The target was a ternary complex factor MIP1 leucine-zipper domain-containing protein from Brassicaceae.

Target sequence: MDLDMIAANLETIEDRLQELEEEKRDSEHALGRLLQHPPALYPELVGQQMQELRNRIRRLEQRISGLLRAKEALIVSGASRVALAFNRDPPGN

Starting nanobody, numbered sequentially along the chain: QVQLQESGGGLVQAGGSLRLSCAASGTISSKSVYGWYRQAPGKEREFVATIRGELIIAYADSVKGRFTISRDNAKNTVYLQMNSLKPEDTAVYYCAVKLSYSSTDVYWGQGTQVTVSS

In silico complex, binder last:
Amino acid sequence: MDLDMIAANLETIEDRLQELEEEKRDSEHALGRLLQHPPALYPELVGQQMQELRNRIRRLEQRISGLLRAKEALIVSGASRVALAFNRDPPGN
Amino acid sequence: QVQLQESGGGLVQAGGSLRLSCAASGTISSKSVYGWYRQAPGKEREFVATIRGELIIAYADSVKGRFTISRDNAKNTVYLQMNSLKPEDTAVYYCAVKLSYSSTDVYWGQGTQVTVSS
């Protein structure tokens, strides 16, 4: 994978991470609102909604963690290549 | 044709900071790779840092955690922030650029002296 492809993949991962983090924050806010407003009617439905939000947050956390690992691997690969960028010329004198 | 001009060198006490700048003239893009190298008297020129884009960065082990490379594409300028300076950082610092990673043409600046006193 050349350096330009590494850079493009990193940008894609950054954009996707931002999207997933926003989705996670939205789910956390929705869960927080349900916790702040104790159920008056339909307690089984509210409980199901809360569990669905908890499951969604956990799935989003797993996806975010996977993308962060992919990002780290690409950064390491890019750093190894860019460190050699000038080695073909006489940098030592 | 690319011309590079370093600035920001000088004399500083150990533990101090300096920021080097390298202004580039000519056709420079986000695909270009900038590097900083340094050379102390009697020694070979050594790698300090490289950057491509904003995220693809490498440092020499001797400067990690103390030096930070960055770039400003609007100004065609690359920077080297040097913190926690040590006498062993004393050298002439050179900026270099390749218009792309695969290019064989390397453009070097004239160098700027950095002297770190104890």

All structures and binding changes here were predicted computationally, and none was confirmed by measurement.

## Trial 1: position 52

Arginine 52 in the binder's CDR2, which lay against target Leu3 and formed a salt bridge with Asp4, was mutated to glutamate. In silico, this lowered affinity, so the starting design remained the running best. No reliable pose emerged, possibly because the new negative charge repelled Asp4.

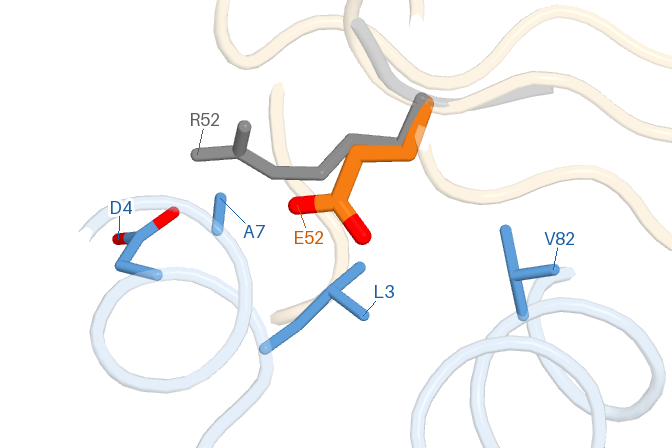
Arginine 52 to glutamate overlaid on the earlier pose, with the old side chain gray, the new one orange and target Leu3, Asp4, Ala7 and Val82 blue. Only one of the repeated predictions is pictured each time, with dashes for its possible hydrogen bonds; some don't hold up in repeat predictions, and the text doesn't count them.

## Trial 2: positions 50, 57, 97 and 104

This trial combined threonine 50 to tryptophan, isoleucine 57 to phenylalanine, valine 97 to tyrosine and threonine 104 to lysine. Thr50 had hydrogen-bonded to the backbone of target Val82 and contacted Val82 and Phe86, while the others only grazed the target. In predicted binding, the set was a step backward from the running best. The complex could not be modelled confidently, and no single mutation could be blamed.

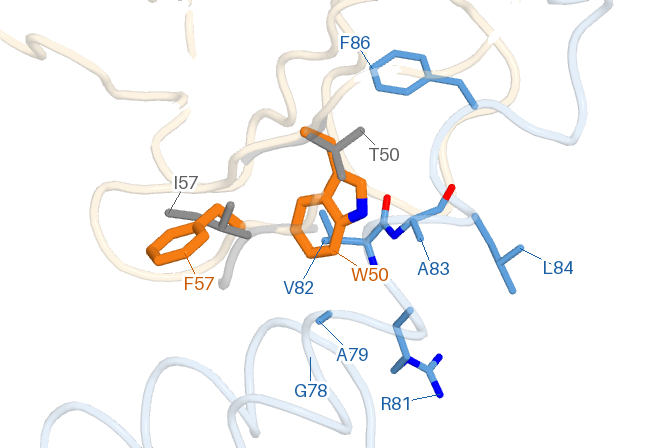
Threonine 50 to tryptophan and isoleucine 57 to phenylalanine, overlaid on the earlier pose near target Ala79, Val82 and Phe86.

## Trial 3: position 58

Alanine 58 in CDR2, which rested on target Ala79 and Ala83, became phenylalanine. The mutation seemed inconsequential for predicted binding and was not kept. The binder shifted, placing the ring against target Ile75, Gly78, Ala79 and Val82. Binder Arg52 gained a salt bridge to Glu11, but Thr50 lost its hydrogen bond, so gains and losses may have cancelled.

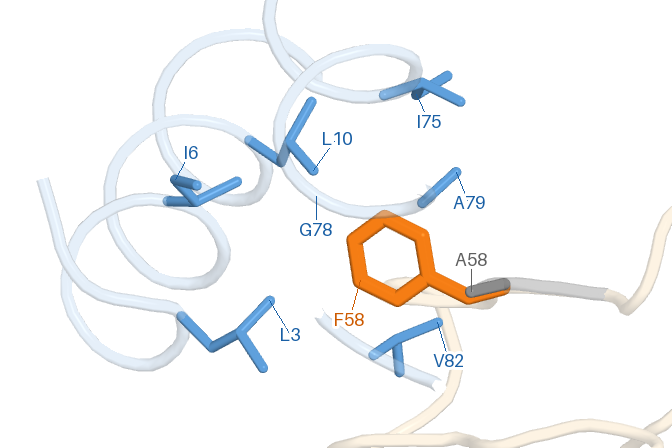
Alanine 58 to phenylalanine near target Ile75, Gly78, Ala79 and Val82, with the old binder overlaid on the new pose.

## Trial 4: positions 52, 97, 101 and 106

The mutations were arginine 52 to valine, valine 97 to leucine, tyrosine 101 to tryptophan and valine 106 to arginine. Arg52 had paired with target Asp4, Tyr101 had touched Leu3, Arg81 and Ala85, Val106 had touched Phe86 and Asp89, and Val97 had brushed Phe86.

The modelled complex was likely no different in strength from the running best, which stayed. In a shifted pose, Trp101 lay on target Leu3 and Ala85 and made a backbone hydrogen bond to Asp4, while the other new residues contributed little contact. The Arg52 salt bridge was apparently dispensable in this combination.

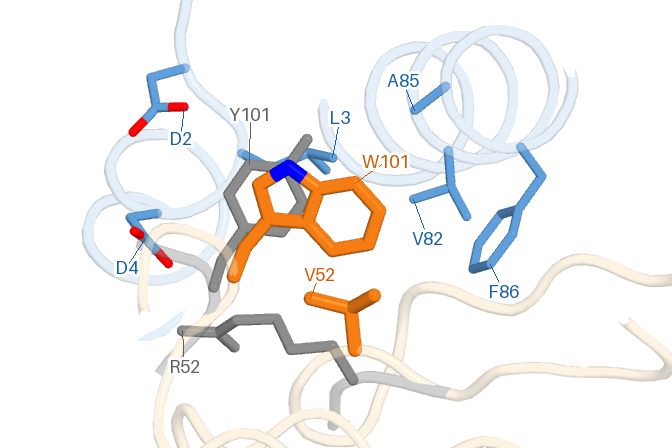
Tyrosine 101 to tryptophan and arginine 52 to valine near target Leu3, Asp4 and Ala85, with the old binder overlaid on the new pose.

## Trial 5: position 33

Valine 33 in CDR1, which sat against target Ala85 and Phe86, became tryptophan. The calculations indicated that this should lower affinity, and it was dropped. No dependable pose was found, perhaps because the indole was too large for the space.

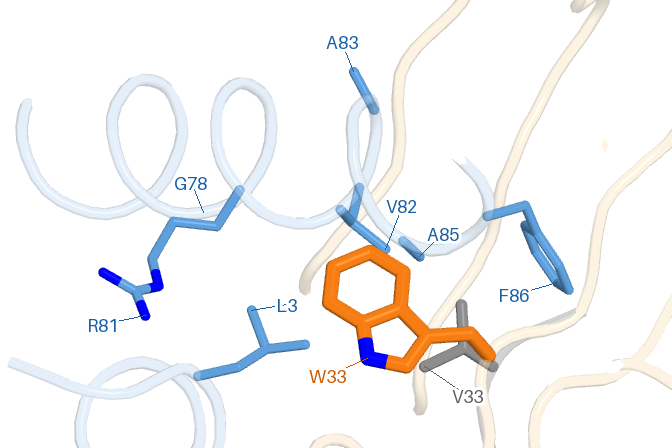
Valine 33 to tryptophan, overlaid on the earlier pose near target Ala85 and Phe86.

## Trial 6: position 31

Lysine 31 in CDR1, which had no consistent contact with the target, became proline. Predicted binding fell below that of the running best, and the pose was uncertain. The contacts did not explain this, though proline may have distorted the loop.

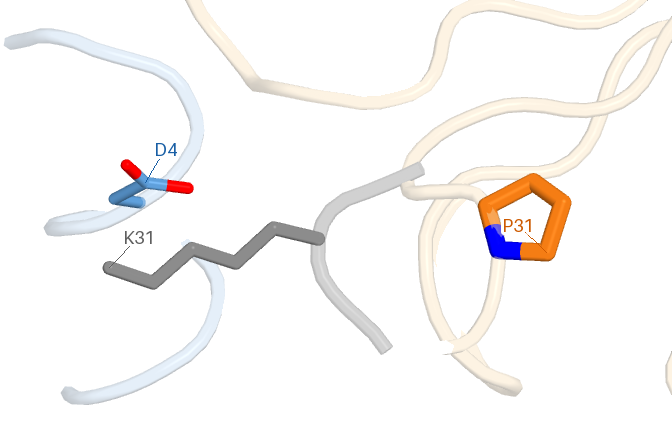
Lysine 31 to proline, overlaid on the earlier pose near target Asp4.

## Trial 7: position 101

Tyrosine 101 in CDR3 became glutamate. The tyrosine had touched target Leu3, Arg81 and Ala85 and hydrogen-bonded to the Arg81 backbone. The mutation appeared favorable to predicted binding and entered the running best.

Glu101 still contacted Leu3 and Arg81, but now formed a salt bridge with Arg81 and a hydrogen bond to the Leu3 backbone. Complementing the arginine's charge probably helped. Elsewhere, binder Lys31 reached target Asp4, and binder Ile56 reached Ile6.

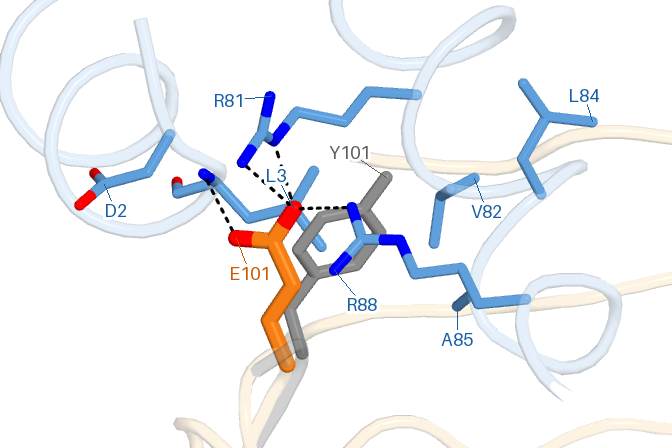
Tyrosine 101 to glutamate near target Asp2, Leu3, Arg81 and Ala85.

## Trial 8: position 58

Binder alanine 58, seated on target Ala79 and Ala83, was mutated to isoleucine. The modelled complex was likely much looser than with the running best, and had no trustworthy pose. A side chain branched near the backbone may have crowded the target helix.

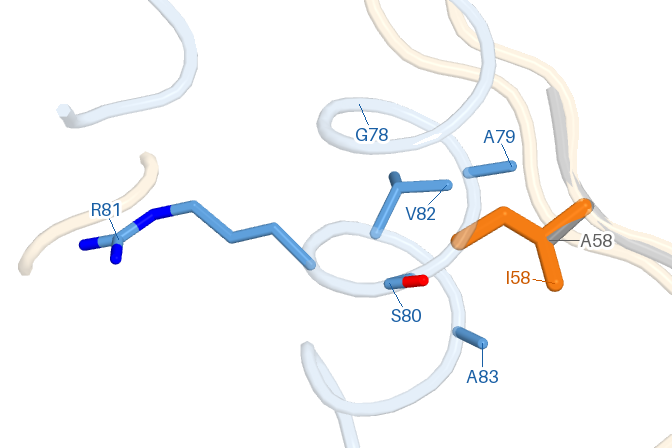
Alanine 58 to isoleucine, overlaid on the earlier pose near target Ala79, Val82 and Ala83.

## Trial 9: position 58

Alanine 58, facing the same target alanines, next became arginine. In silico, affinity dropped sharply, so alanine stayed. The binder could not be placed reliably. A long, charged side chain presumably suited this nonpolar patch poorly, although size alone was not the explanation, since phenylalanine had been tolerated with a shift.

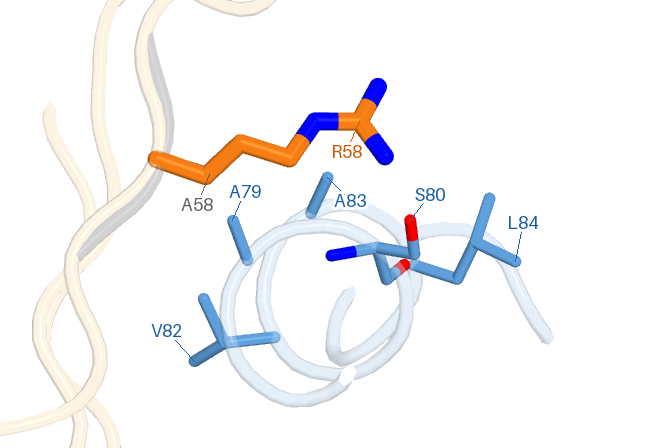
Alanine 58 to arginine, overlaid on the earlier pose near target Ala79 and Ala83.

## Trial 10: position 57

Isoleucine 57 in CDR2, which only skimmed target Ala79 and Val82, became leucine. For predicted binding, this was a large step backward from the running best. No convincing pose resulted, and such light contacts did not account for the loss.

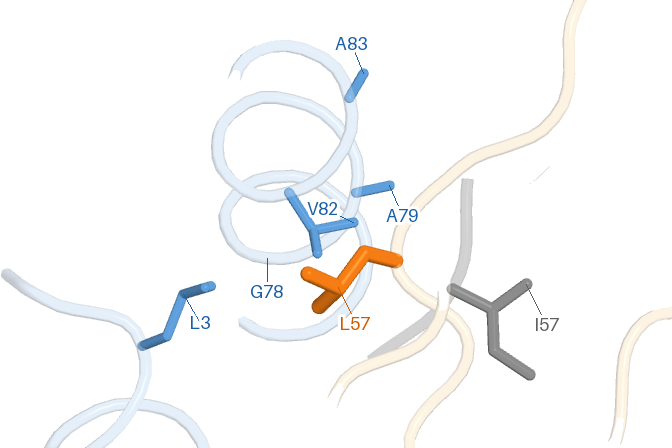
Isoleucine 57 to leucine, overlaid on the earlier pose near target Ala79 and Val82.

## Trial 11: position 33

Binder valine 33, against target Ala85 and Phe86, was mutated to isoleucine. This seemed favorable to computed binding and was carried forward. Ile33 kept those contacts and also reached target Leu3. One extra carbon probably filled a hydrophobic gap that tryptophan had overfilled.

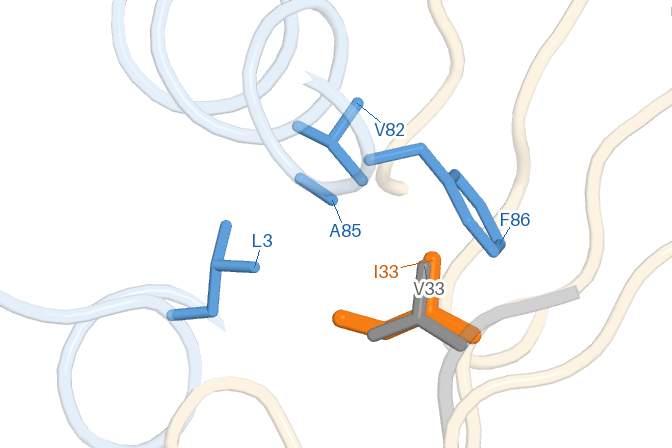
Valine 33 to isoleucine near target Leu3, Ala85 and Phe86.

## Trial 12: positions 35, 55, 56 and 98

This trial combined glycine 35 to tyrosine, leucine 55 to tyrosine, isoleucine 56 to leucine and lysine 98 to valine. Gly35 had grazed target Phe86, Leu55 had touched Leu10, and Ile56 had nestled among Leu3, Ile6, Ala7, Gly78 and Val82. Lys98 had contacted Phe86 and hydrogen-bonded to the Ala85 backbone.

The predicted complex was likely far looser than with the running best. Its pose was unresolved, and with so much of the interface altered, the cause could not be isolated.

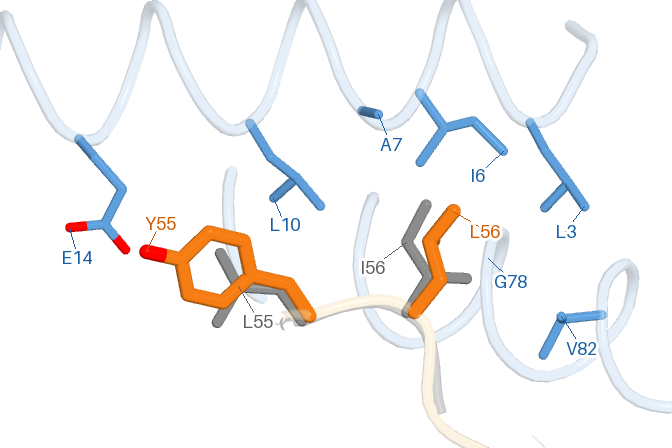
Isoleucine 56 to leucine and leucine 55 to tyrosine, overlaid on the earlier pose near target Ile6, Ala7, Leu10 and Val82.

## Trial 13: position 50

Threonine 50 in CDR2, which contacted target Val82 and Phe86 and hydrogen-bonded to the Val82 backbone, became phenylalanine. By the calculations, this should greatly lower affinity, and it was discarded. No pose was well supported. The ring removed the hydroxyl and probably crowded the site, as tryptophan may have done in trial 2.

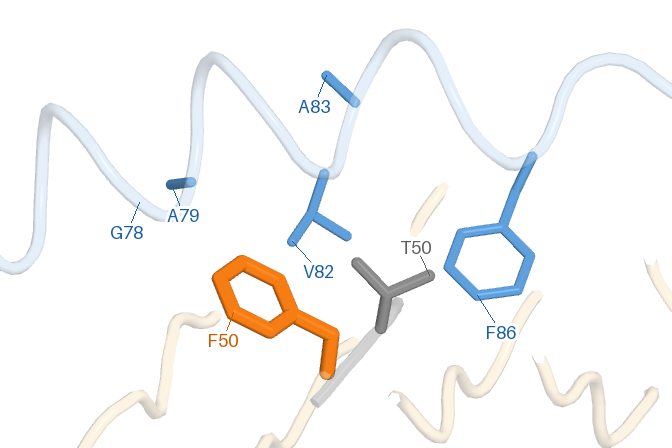
Threonine 50 to phenylalanine near target Val82, Ala83 and Phe86.

## Trial 14: positions 34, 51, 55 and 104

The mutations were tyrosine 34 to phenylalanine, isoleucine 51 to tryptophan, leucine 55 to methionine and threonine 104 to proline. Leu55 had rested on target Leu10, Tyr34 had brushed Phe86, Ile51 had brushed Val82, and Thr104 had made no lasting contact. In predicted binding, the set was a large improvement and became the running best.

Met55 touched target Glu14 as well as Leu10. Phe34 and Trp51 remained marginal, Pro104 stayed clear of the target, and binder Ile56 lost Leu3. These modest differences did not explain the size of the gain. Methionine's reach or a better-supported binder conformation may have contributed, but no mutation was tested alone.

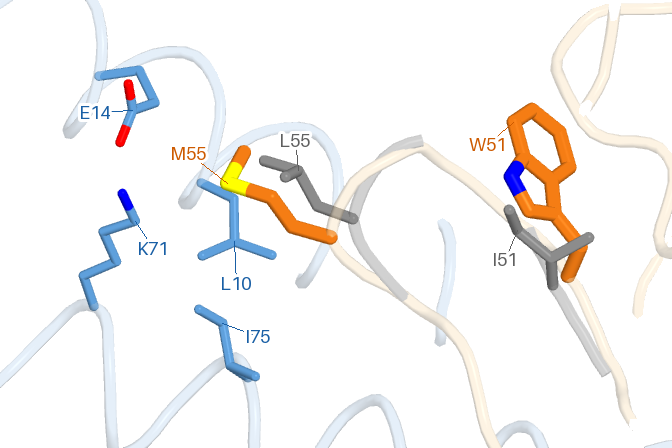
Leucine 55 to methionine and isoleucine 51 to tryptophan near target Leu10, Glu14, Lys71 and Ile75.

## Trial 15: positions 34, 35, 56 and 96

This trial made phenylalanine 34 to glutamate, glycine 35 to alanine, isoleucine 56 to valine and alanine 96 to leucine. Ile56 had contacted target Ile6, Ala7, Leu10, Gly78 and Val82. Ala96 had sat on Phe86, which Phe34 and Gly35 grazed. The combination seemed strongly unfavorable to predicted binding and was rejected. It gave no credible pose. Crowding around Phe86 and thinner packing at position 56 were both plausible causes.

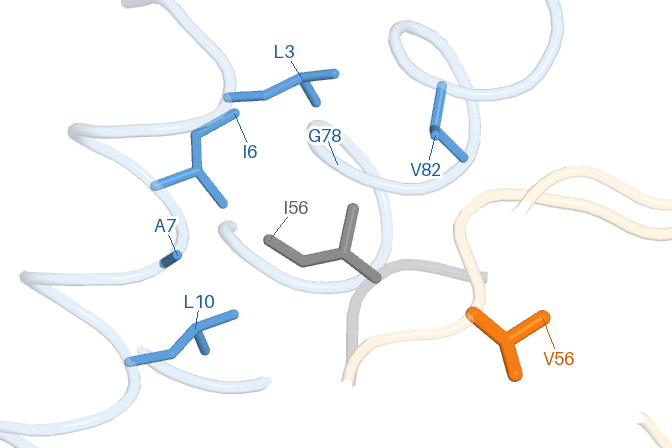
Isoleucine 56 to valine, overlaid on the earlier pose near target Ile6, Ala7, Leu10 and Val82.

## Trial 16: positions 34, 35, 52 and 96

The mutations were phenylalanine 34 to glycine, glycine 35 to isoleucine, arginine 52 to phenylalanine and alanine 96 to valine. Arg52 had engaged target Leu3 and Asp4, and the others had bordered Phe86. The modelled complex was likely much looser than with the running best.

Ile35 and Val96 both pressed on Phe86, and Phe52 kept Leu3 without the salt bridge. Binder Lys31 paired with Asp4 instead, while Ile33 traded Leu3 and Ala85 for Val82. Added bulk around Phe86 may have disturbed the neighboring fit, though the effects could not be separated.

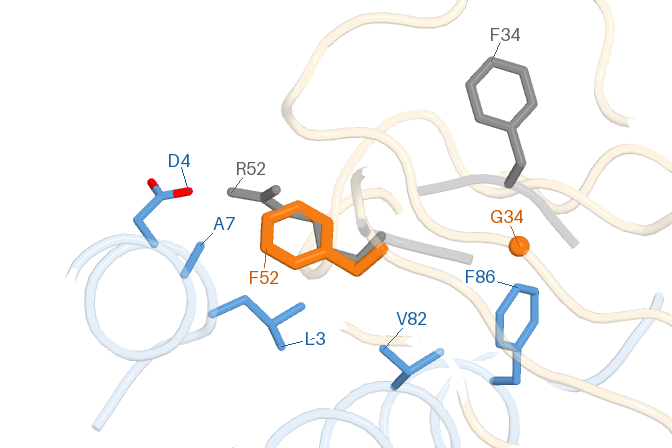
Arginine 52 to phenylalanine and phenylalanine 34 to glycine near target Leu3, Asp4, Val82 and Phe86.

## Trial 17: position 35

Glycine 35 in CDR1, lightly touching target Phe86, became aspartate. In silico, affinity fell steeply, and no reliable pose remained. A carboxylate would be costly to bury beside an aromatic ring. Every variant that replaced this glycine had fared poorly, so space may also have been limiting.

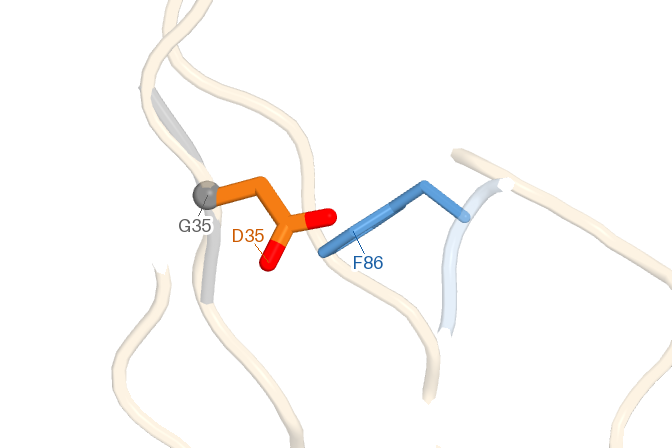
Glycine 35 to aspartate, overlaid on the earlier pose near target Phe86.

## What the predictions favored

The best design came from trial 14 and carried Ile33, Phe34, Trp51, Met55, Glu101 and Pro104. It was predicted to bind far better than the start, with moderate confidence in its interface.

Final sequence: QVQLQESGGGLVQAGGSLRLSCAASGTISSKSIFGWYRQAPGKEREFVATWRGEMIIAYADSVKGRFTISRDNAKNTVYLQMNSLKPEDTAVYYCAVKLSESSPDVYWGQGTQVTVSS

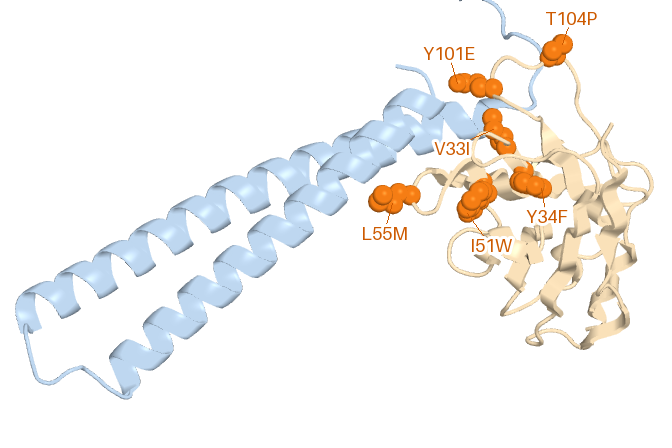
The final complex, with the target pale blue, the binder pale orange and the side chains that differ from the start as orange spheres.

The predictions favored a close, mostly hydrophobic fit around target Phe86, supplied by binder Ile33, Tyr37, Thr50, Ala96, Lys98 and Val106, with glycine at position 35. Thr50 and Lys98 also hydrogen-bonded to the backbone of target Val82 and Ala85. Along the target helices, aliphatic binder residues fitted well: Ile56 spanned Ile6, Ala7, Leu10, Gly78 and Val82, Met55 covered Leu10, and little Ala58 faced Ala79 and Ala83, the latter shared with Phe47.

For charges, the models favored binder Glu101 opposite target Arg81, despite nearby Asp2, and retained Arg52 opposite Asp4. They argued against tryptophan at 33, aromatics at 50, acids at 35 or 52, and isoleucine or arginine at 58. Proline at 31 and leucine at 57 were also disfavored, even though those positions made little contact with the target.